Designing a nanobody against a Ruminococcus transcriptional regulator

Target, a transcriptional regulator from Ruminococcus (possibly one domain of it): MVRLKELNPEPIRQCTIIKQKGRCSPVEVESLEVEWIAVLDRFNKLNARYKVEGLPRPEFMLLHLIAKSPSGAVKISELAAALEVTTPAVSKLLKSLEEKCAVSRVSDITDRRITYITMTKAGRQLYDRALQARRRIGLSVMERIGEQAYKQLFEQMQILYQAFEDALTDQDSDI

Starting nanobody, numbered sequentially along the chain: DVQLQASGGGSVQAGGSLRLSCVASQNIDEFFWMGWYRQVPGSQRERVALIAGTTTNYAGSVEGRFTISRDNAKNSIYLQMNNLKPEDSAVYYCRAKNFWDYWGQGTQVTVSS

Predicted structure:
Amino acid sequence: MVRLKELNPEPIRQCTIIKQKGRCSPVEVESLEVEWIAVLDRFNKLNARYKVEGLPRPEFMLLHLIAKSPSGAVKISELAAALEVTTPAVSKLLKSLEEKCAVSRVSDITDRRITYITMTKAGRQLYDRALQARRRIGLSVMERIGEQAYKQLFEQMQILYQAFEDALTDQDSDI
Amino acid sequence: DVQLQASGGGSVQAGGSLRLSCVASQNIDEFFWMGWYRQVPGSQRERVALIAGTTTNYAGSVEGRFTISRDNAKNSIYLQMNNLKPEDSAVYYCRAKNFWDYWGQGTQVTVSS
């Protein structure tokens, strides 16, 4: 009595297995993207609520980029490019980190319009504590869901991000 | 500074095969992912295949015909292209991403009918 193979020959098993518990049908495939957005929103709220070592995620990432730089001194424009945000957004993060005494601005010797950002000794200590705390959290999560599942999730999220970026870029170009 | 060098392009008859290579100047374990994009003149670059760790992803138009792989010892990724079609003709670019975005020089693939 089922004629699904003729109408939809291959993906029925994926939808039926994962979403047939009264939450999914072929008509409801579009609602999966709304649920995905809601999951991302809940993760963002979780990260905002639990600041590891008092250091919000964007500030941690900025320190991480400085720590990973070859010279330990990074231009604001380079930080903005790496974080994929505007230079004013980087400046707001830097102001917060300066209030924590975590970073310093250093003008270029020959062109004072060029400003480099470096991590202070206090900033290095804060970053190292935050990094270690984040590693402990990551290990705890990995133990709860399994190492291979955790690694594969990271790999799939990288691919998913790129698929979203490509799709959004294509829609923007169609204007 | 990271360099990506793509090679292996060329001309082939429809139904033929080619293998592209991309060699990175640094350890490819340090990238979040690497992949292949292609561009036909007058169009935007489009994704062909990505590899993140052991996970692969393909554009629908090439799935089942193309295979991406990596060799960490050689700091390389590859694209095996089988059953080539004229619409696969393009310049193929290697891309690598960490917090920074790196592109290689293109290699031309031409498939004649």
């Amino acid at each position: 009595m089922v004629r699904l193979k003729e109408l939809n020959p291959e993906p029925i098993r994926q939808c039926t297995i994962i979403k047939q518990k009264g939450r999914c049908s072929p008509v409801e495939v579009e609602s999966l993207e709304v649920e995905w957005i809601a999951v991302l929103d809940r993760f963002n709220k979780l990260n905002a609520r639990y600041k590891v070592e008092g250091l919000p995620r964007p500030e941690f990432m900025l320190l991480h980029l400085i720590a990973k730089s070859p010279s330990g001194a990074v231009k604001i424009s380079e930080l903005a490019a790496a974080l994929e945000v505007t230079t004013p957004a980087v400046s707001k993060l830097l102001k917060s980190l300066e209030e924590k005494c975590a970073v310093s601005r250093v003008s270029d010797i020959t062109d004072r319009r060029i400003t480099y950002i470096t991590m202070t000794k206090a900033g290095r200590q804060l970053y190292d504590r935050a990094l270690q705390a984040r590693r402990r959290i990551g290990l705890s999560v990995m133990e709860r869901i399994g190492e291979q599942a955790y690694k594969q999730l990271f790999e799939q999220m990288q691919i998913l991000y790129q698929a979203f970026e490509d799709a959004l870029t294509d829609q923007d170009s169609d204007i | 500074d990271v360099q990506l060098q793509a090679s292996g392009g060329g001309s082939v008859q429809a139904g033929g095969s080619l293998r592209l290579s991309c060699v990175a100047s640094q350890n490819i374990d340090e990238f979040f992912w690497m992949g292949w994009y292609r561009q036909v003149p007058g169009s935007q670059r489009e994704r062909v295949a990505l590899i993140a760790g052991t996970t692969t992803n393909y554009a629908g138009s090439v799935e089942g015909r193309f295979t991406i792989s990596r060799d960490n010892a050689k700091n390389s990724i590859y694209l095996q292209m089988n059953n080539l079609k004229p619409e696969d003709s393009a310049v193929y670019y290697c891309r690598a991403k960490n917090f920074w975005d790196y592109w290689g020089q293109g290699t031309q693939v031409t498939v004649s009918s």

All structures and binding effects here are computed predictions, not laboratory measurements.

Design 1. How is Leu50Val, in the binder's CDR2, expected to compare with the starting nanobody, our first incumbent? Result: Binding is likely comparable, so the incumbent stays. Leucine rests against the target's Gln162, while the shorter valine meets Ile159 instead, apparently an even trade.

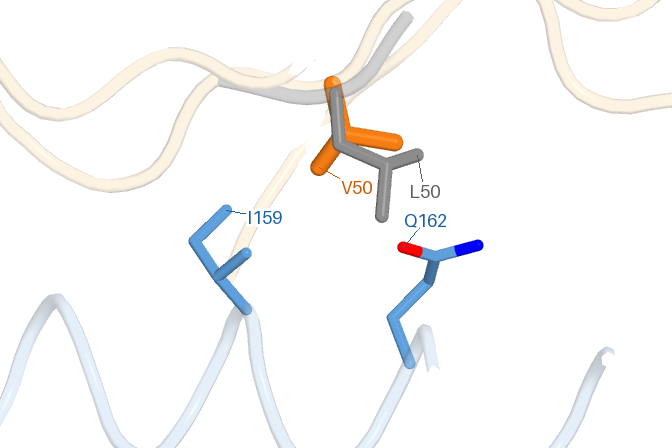
Leu50Val near Ile159 and Gln162, with the old side chain gray, the new one orange and target residues blue. Dashes in these pictures mark polar contacts in a single prediction; only those that persist from model to model count as bonds in the text.

Design 2. What happens to binding with Thr55Ile, also in CDR2? Result: It likely goes down. Threonine hydrogen-bonds to the target's Glu155 through side chain and backbone, and lies against Gln156 and Ile159. The variant cannot be placed reliably, but losing the hydroxyl at this polar spot is a plausible cost.

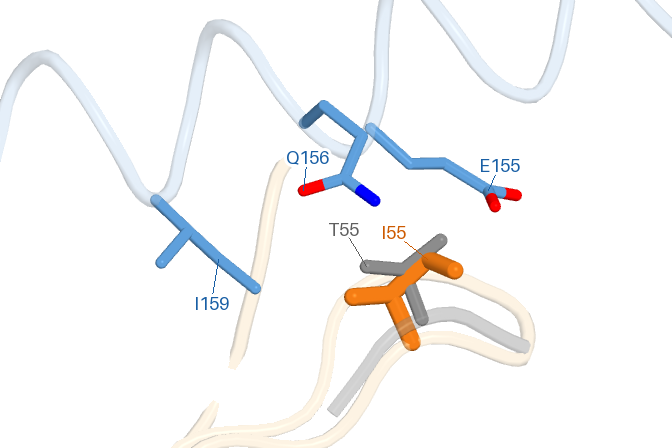
Thr55Ile with target Glu155, Gln156 and Ile159.

Design 3. Does Gly53Arg, in the same loop, bind better or worse than the incumbent? Result: Worse, by prediction. Glycine only grazes the target's Glu155. Arginine might seem a natural partner for that acid, but no dependable binding arrangement emerges; the loop may need glycine's small size or flexibility.

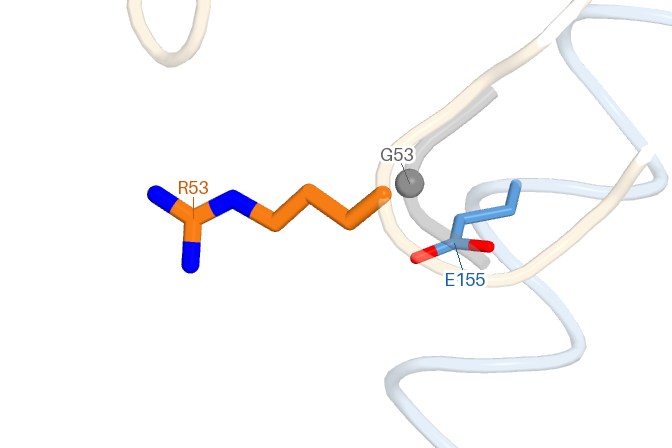
Gly53Arg with target Glu155.

Design 4. Would leaving Thr55Trp off a test panel mean missing a better binder? Result: No, predicted binding declines sharply. The variant's position on the target is uncertain. A large indole probably fits poorly where threonine bonds to the target's Glu155.

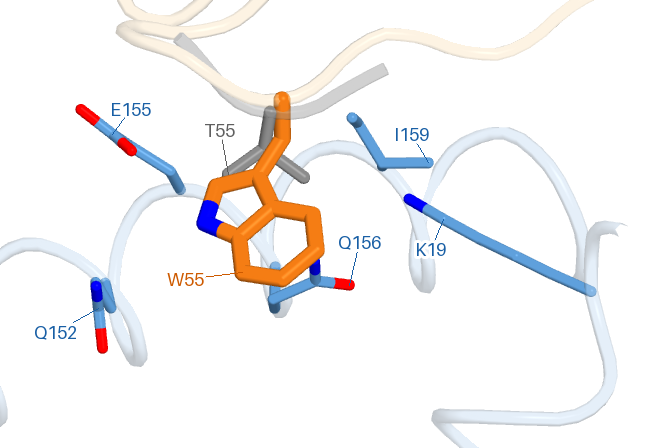
Thr55Trp with target Gln152, Glu155, Gln156 and Ile159.

Design 5. Does Lys97Arg, in CDR3, bind more tightly than the incumbent? Result: No, it is expected to bind about as tightly and is not adopted. Lysine just brushes the target's Glu84, whereas arginine forms a salt bridge with Glu165. The cost of stripping water from both charges may cancel the gain.

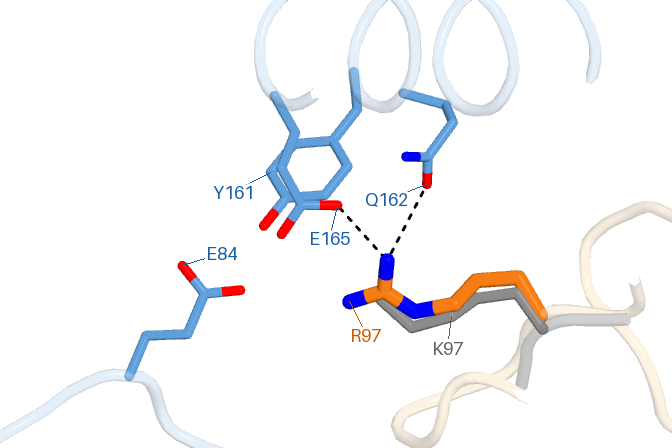
Lys97Arg with target Glu84 and Glu165.

Design 6. What is the expected effect of Ala52Met in CDR2? Result: Binding is likely impaired. Alanine's methyl group sits against the target's Glu155 and Ile159. Methionine yields no trustworthy model of the complex, which suggests too little room for a longer chain.

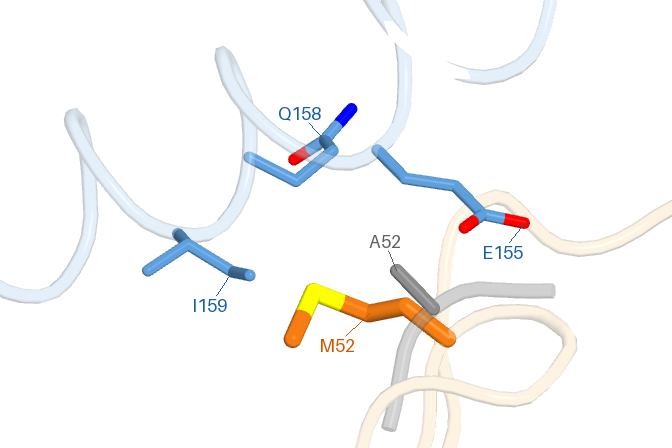
Ala52Met with target Glu155, Gln158 and Ile159.

Design 7. What happens to binding with Thr54Leu in CDR2? Result: It likely stays put, as does the incumbent. Leucine gives up threonine's side-chain hydrogen bond to the target's Glu155 but keeps the backbone one, so this hydroxyl seems dispensable.

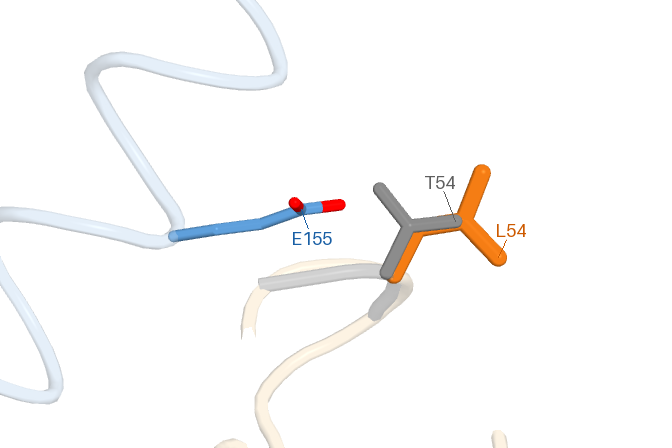
Thr54Leu with target Glu155.

Design 8. Is Thr55His a better or worse binder than the incumbent? Result: Neither; predicted binding is about the same, and threonine stays. Histidine hydrogen-bonds to the target's Glu155 and Gln156 and reaches Gln152, but gives up the backbone bond and the Ile159 contact. Polar bonding may be why it is tolerated where isoleucine and tryptophan are not.

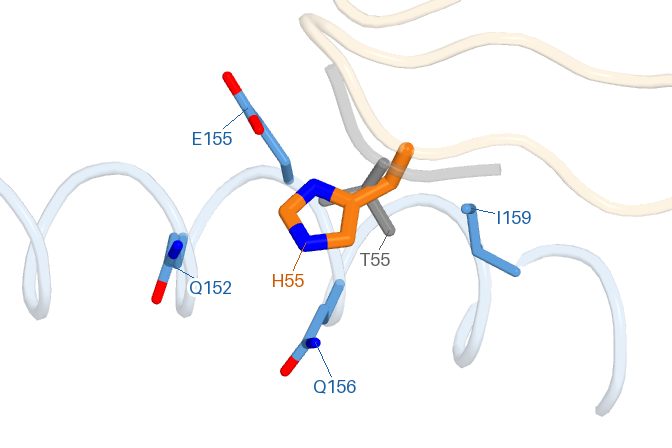
Thr55His with target Gln152, Glu155, Gln156 and Ile159.

Design 9. Would leaving out Asn57Tyr, in CDR2, mean missing a better binder? Result: Yes, it is predicted to bind better and becomes the incumbent. Asparagine touches only the target's Ile159. Tyrosine covers Ile159 and Ala163 and hydrogen-bonds to Asp166, so its ring and hydroxyl appear to suit a nonpolar patch bordered by an acid. Elsewhere, the binder's framework Arg47 gains a hydrogen bond to Gln162 and a salt bridge to Glu165, and its Trp100 reaches Val74, while its Thr55 loses the backbone bond to Glu155.

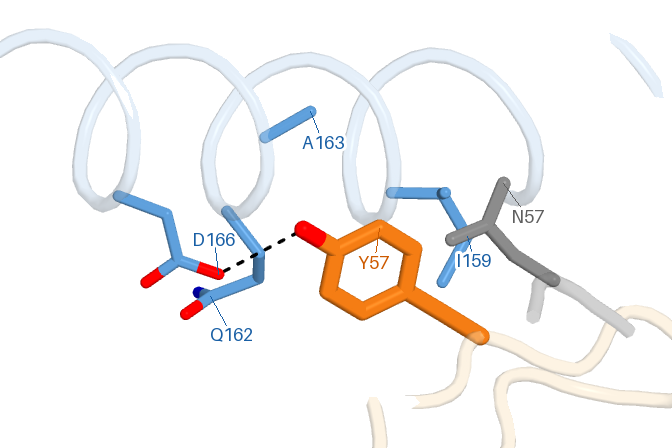
Asn57Tyr with target Ile159, Gln162, Ala163 and Asp166.

Design 10. Does Ala52Lys bind more tightly than the new incumbent? Result: No, far less tightly, according to the prediction. Alanine lies against the target's Glu155, yet a positive charge here produces no reliable docking arrangement. As with methionine, length is the likely problem.

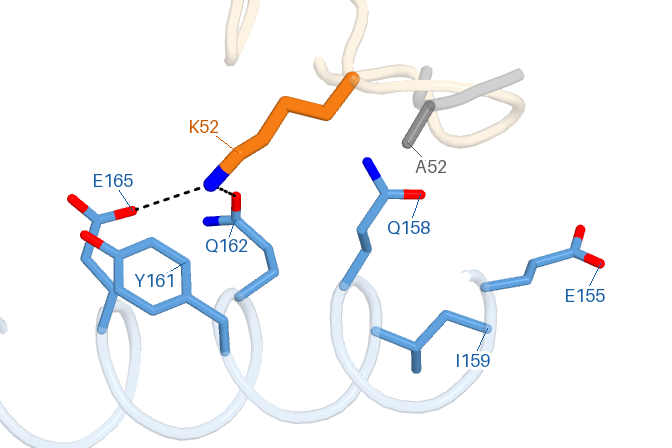
Ala52Lys with target Glu155, Gln158 and Ile159.

Design 11. How is Phe99Val, in CDR3, expected to compare with the incumbent? Result: Binding is likely improved, and the substitution is carried forward. Phenylalanine contacts the target's Met61, His64 and Leu65; valine keeps His64 and Leu65 and exchanges Met61 for Lys68. The binder's Arg47 also gains a hydrogen bond to the backbone of Gln162. A compact hydrophobic group may let the nanobody settle more snugly.

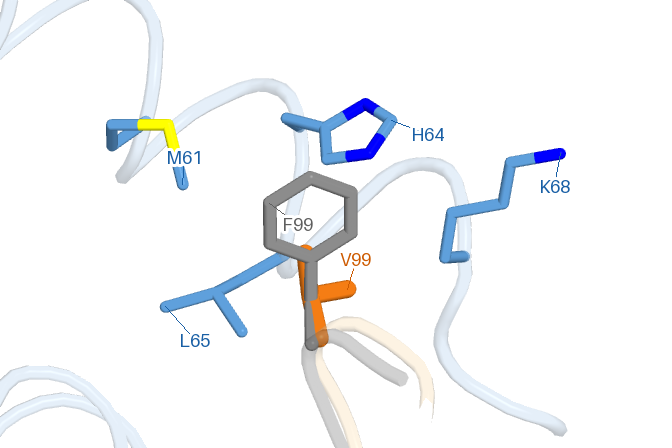
Phe99Val with target Met61, His64, Leu65 and Lys68.

Design 12. What happens to binding with Leu50Tyr? Result: It likely goes down steeply. Tyrosine keeps leucine's contact with the target's Gln162 and adds Ile159. However, the binder's Tyr57 loses Gln162 and Ala163, and its Arg47 loses the bond to the Gln162 backbone. Since valine is tolerated here, the ring probably crowds its neighbors out of place.

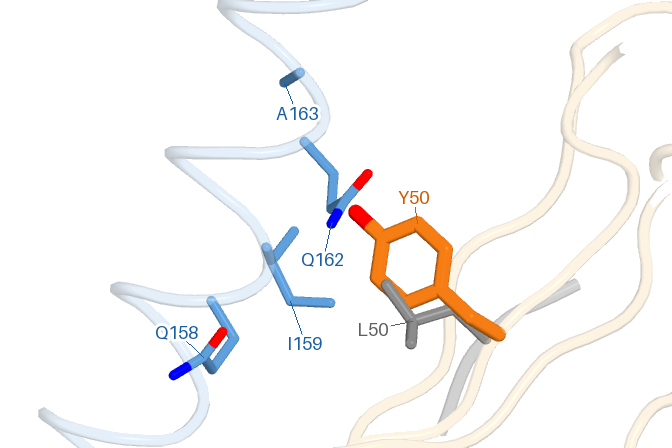
Leu50Tyr with target Ile159, Gln162 and Ala163.

Design 13. Does Thr54Trp bind better or worse than the incumbent? Result: Neither; it is modelled as about the same and is not kept. Threonine's hydrogen bonds to the target's Glu155 give way to a glancing contact. Together with the leucine result, this suggests that position 54 contributes little.

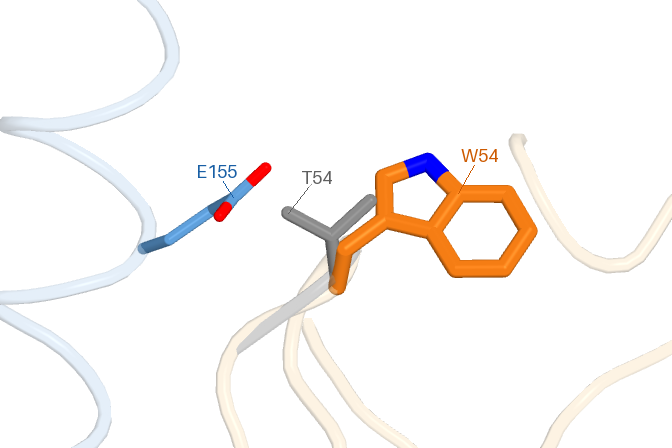
Thr54Trp with target Glu155.

Design 14. Would leaving out Thr55Ser mean missing a better binder? Result: Yes, predicted binding improves, making this the incumbent. Threonine by now hydrogen-bonds to the target's Gln152 and Glu155. Serine bonds to Glu155 and Gln156 and retains the Ile159 contact. Shedding the methyl group may free the hydroxyl to adopt a better angle.

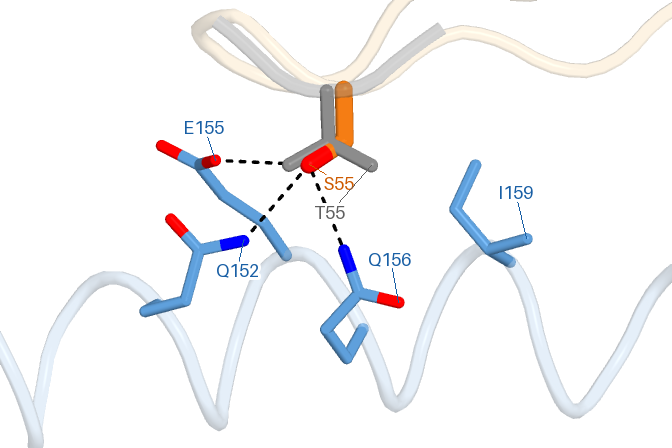
Thr55Ser with target Gln152, Glu155, Gln156 and Ile159.

Design 15. Does Ser55Asp bind more tightly than the incumbent? Result: No, it is expected to bind less tightly, so serine stays. Aspartate preserves the hydrogen bond to the target's Gln156 and the contact with Ile159. But it replaces serine's bond to Glu155 with a negative charge beside that acid, which probably repels it.

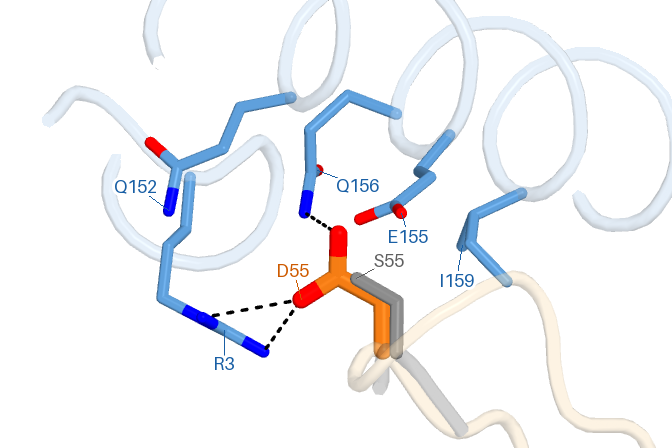
Ser55Asp with target Glu155, Gln156 and Ile159.

Design 16. What is the expected effect of Trp100Ser in CDR3? Result: Binding is likely impaired severely, and tryptophan stays. It hydrogen-bonds to the backbone of the target's Leu65 and nestles among Leu65, Lys68, Ser69, Val74, Glu78 and Ala82, whereas serine makes no lasting contact. The binder's Asp1 also loses Pro70, its Ala52 loses Gln158, and its Ser55 loses the bond to Glu155. The indole appears to anchor the wider interface.

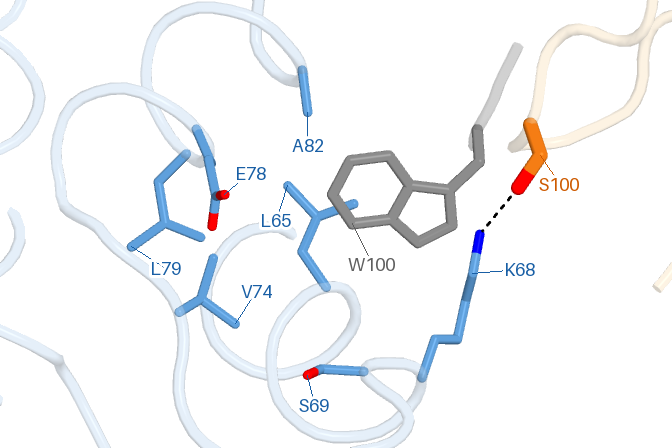
Trp100Ser with target Leu65, Lys68, Ser69, Val74, Glu78 and Ala82.

The best design overall is Design 14, which combines Asn57Tyr, Phe99Val and Thr55Ser. It is predicted to bind far better than the starting nanobody, with moderate confidence in the modelled interface.

Its sequence: DVQLQASGGGSVQAGGSLRLSCVASQNIDEFFWMGWYRQVPGSQRERVALIAGTSTYYAGSVEGRFTISRDNAKNSIYLQMNNLKPEDSAVYYCRAKNVWDYWGQGTQVTVSS

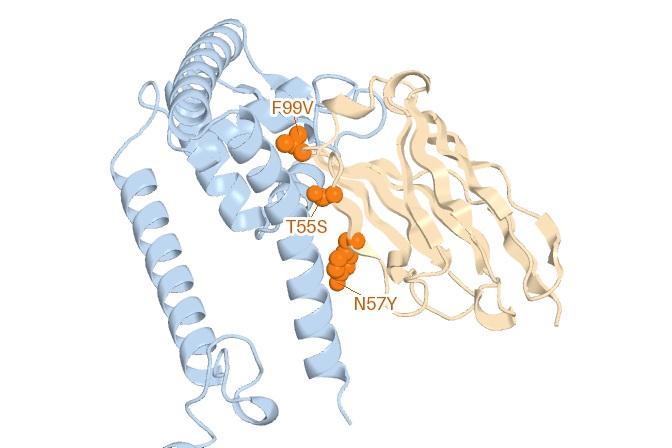
The whole final complex, with the target pale blue, the binder pale orange and side chains that differ from the start as orange spheres.

The predictions favor a binder that grips two regions of this target. Around the target's Leu65, they favor a large aromatic anchor, Trp100, beside a compact hydrophobic residue, Val99. Along the target helix from Glu155 to Asp166, they favor a small, neutral hydrogen-bonding side chain at binder position 55 and a tyrosine at 57 that spans Ile159 and Ala163 to reach Asp166. The binder's Arg47 complements Gln162, Glu165 and Asp166, although it is never varied. Binder position 50 suits a modest aliphatic residue, 52 and 53 seem best left small, and 54 is tolerant. The predictions argue against long side chains at 52 or 53, tyrosine at 50, hydrophobic bulk or negative charge at 55, and shrinking Trp100 to serine.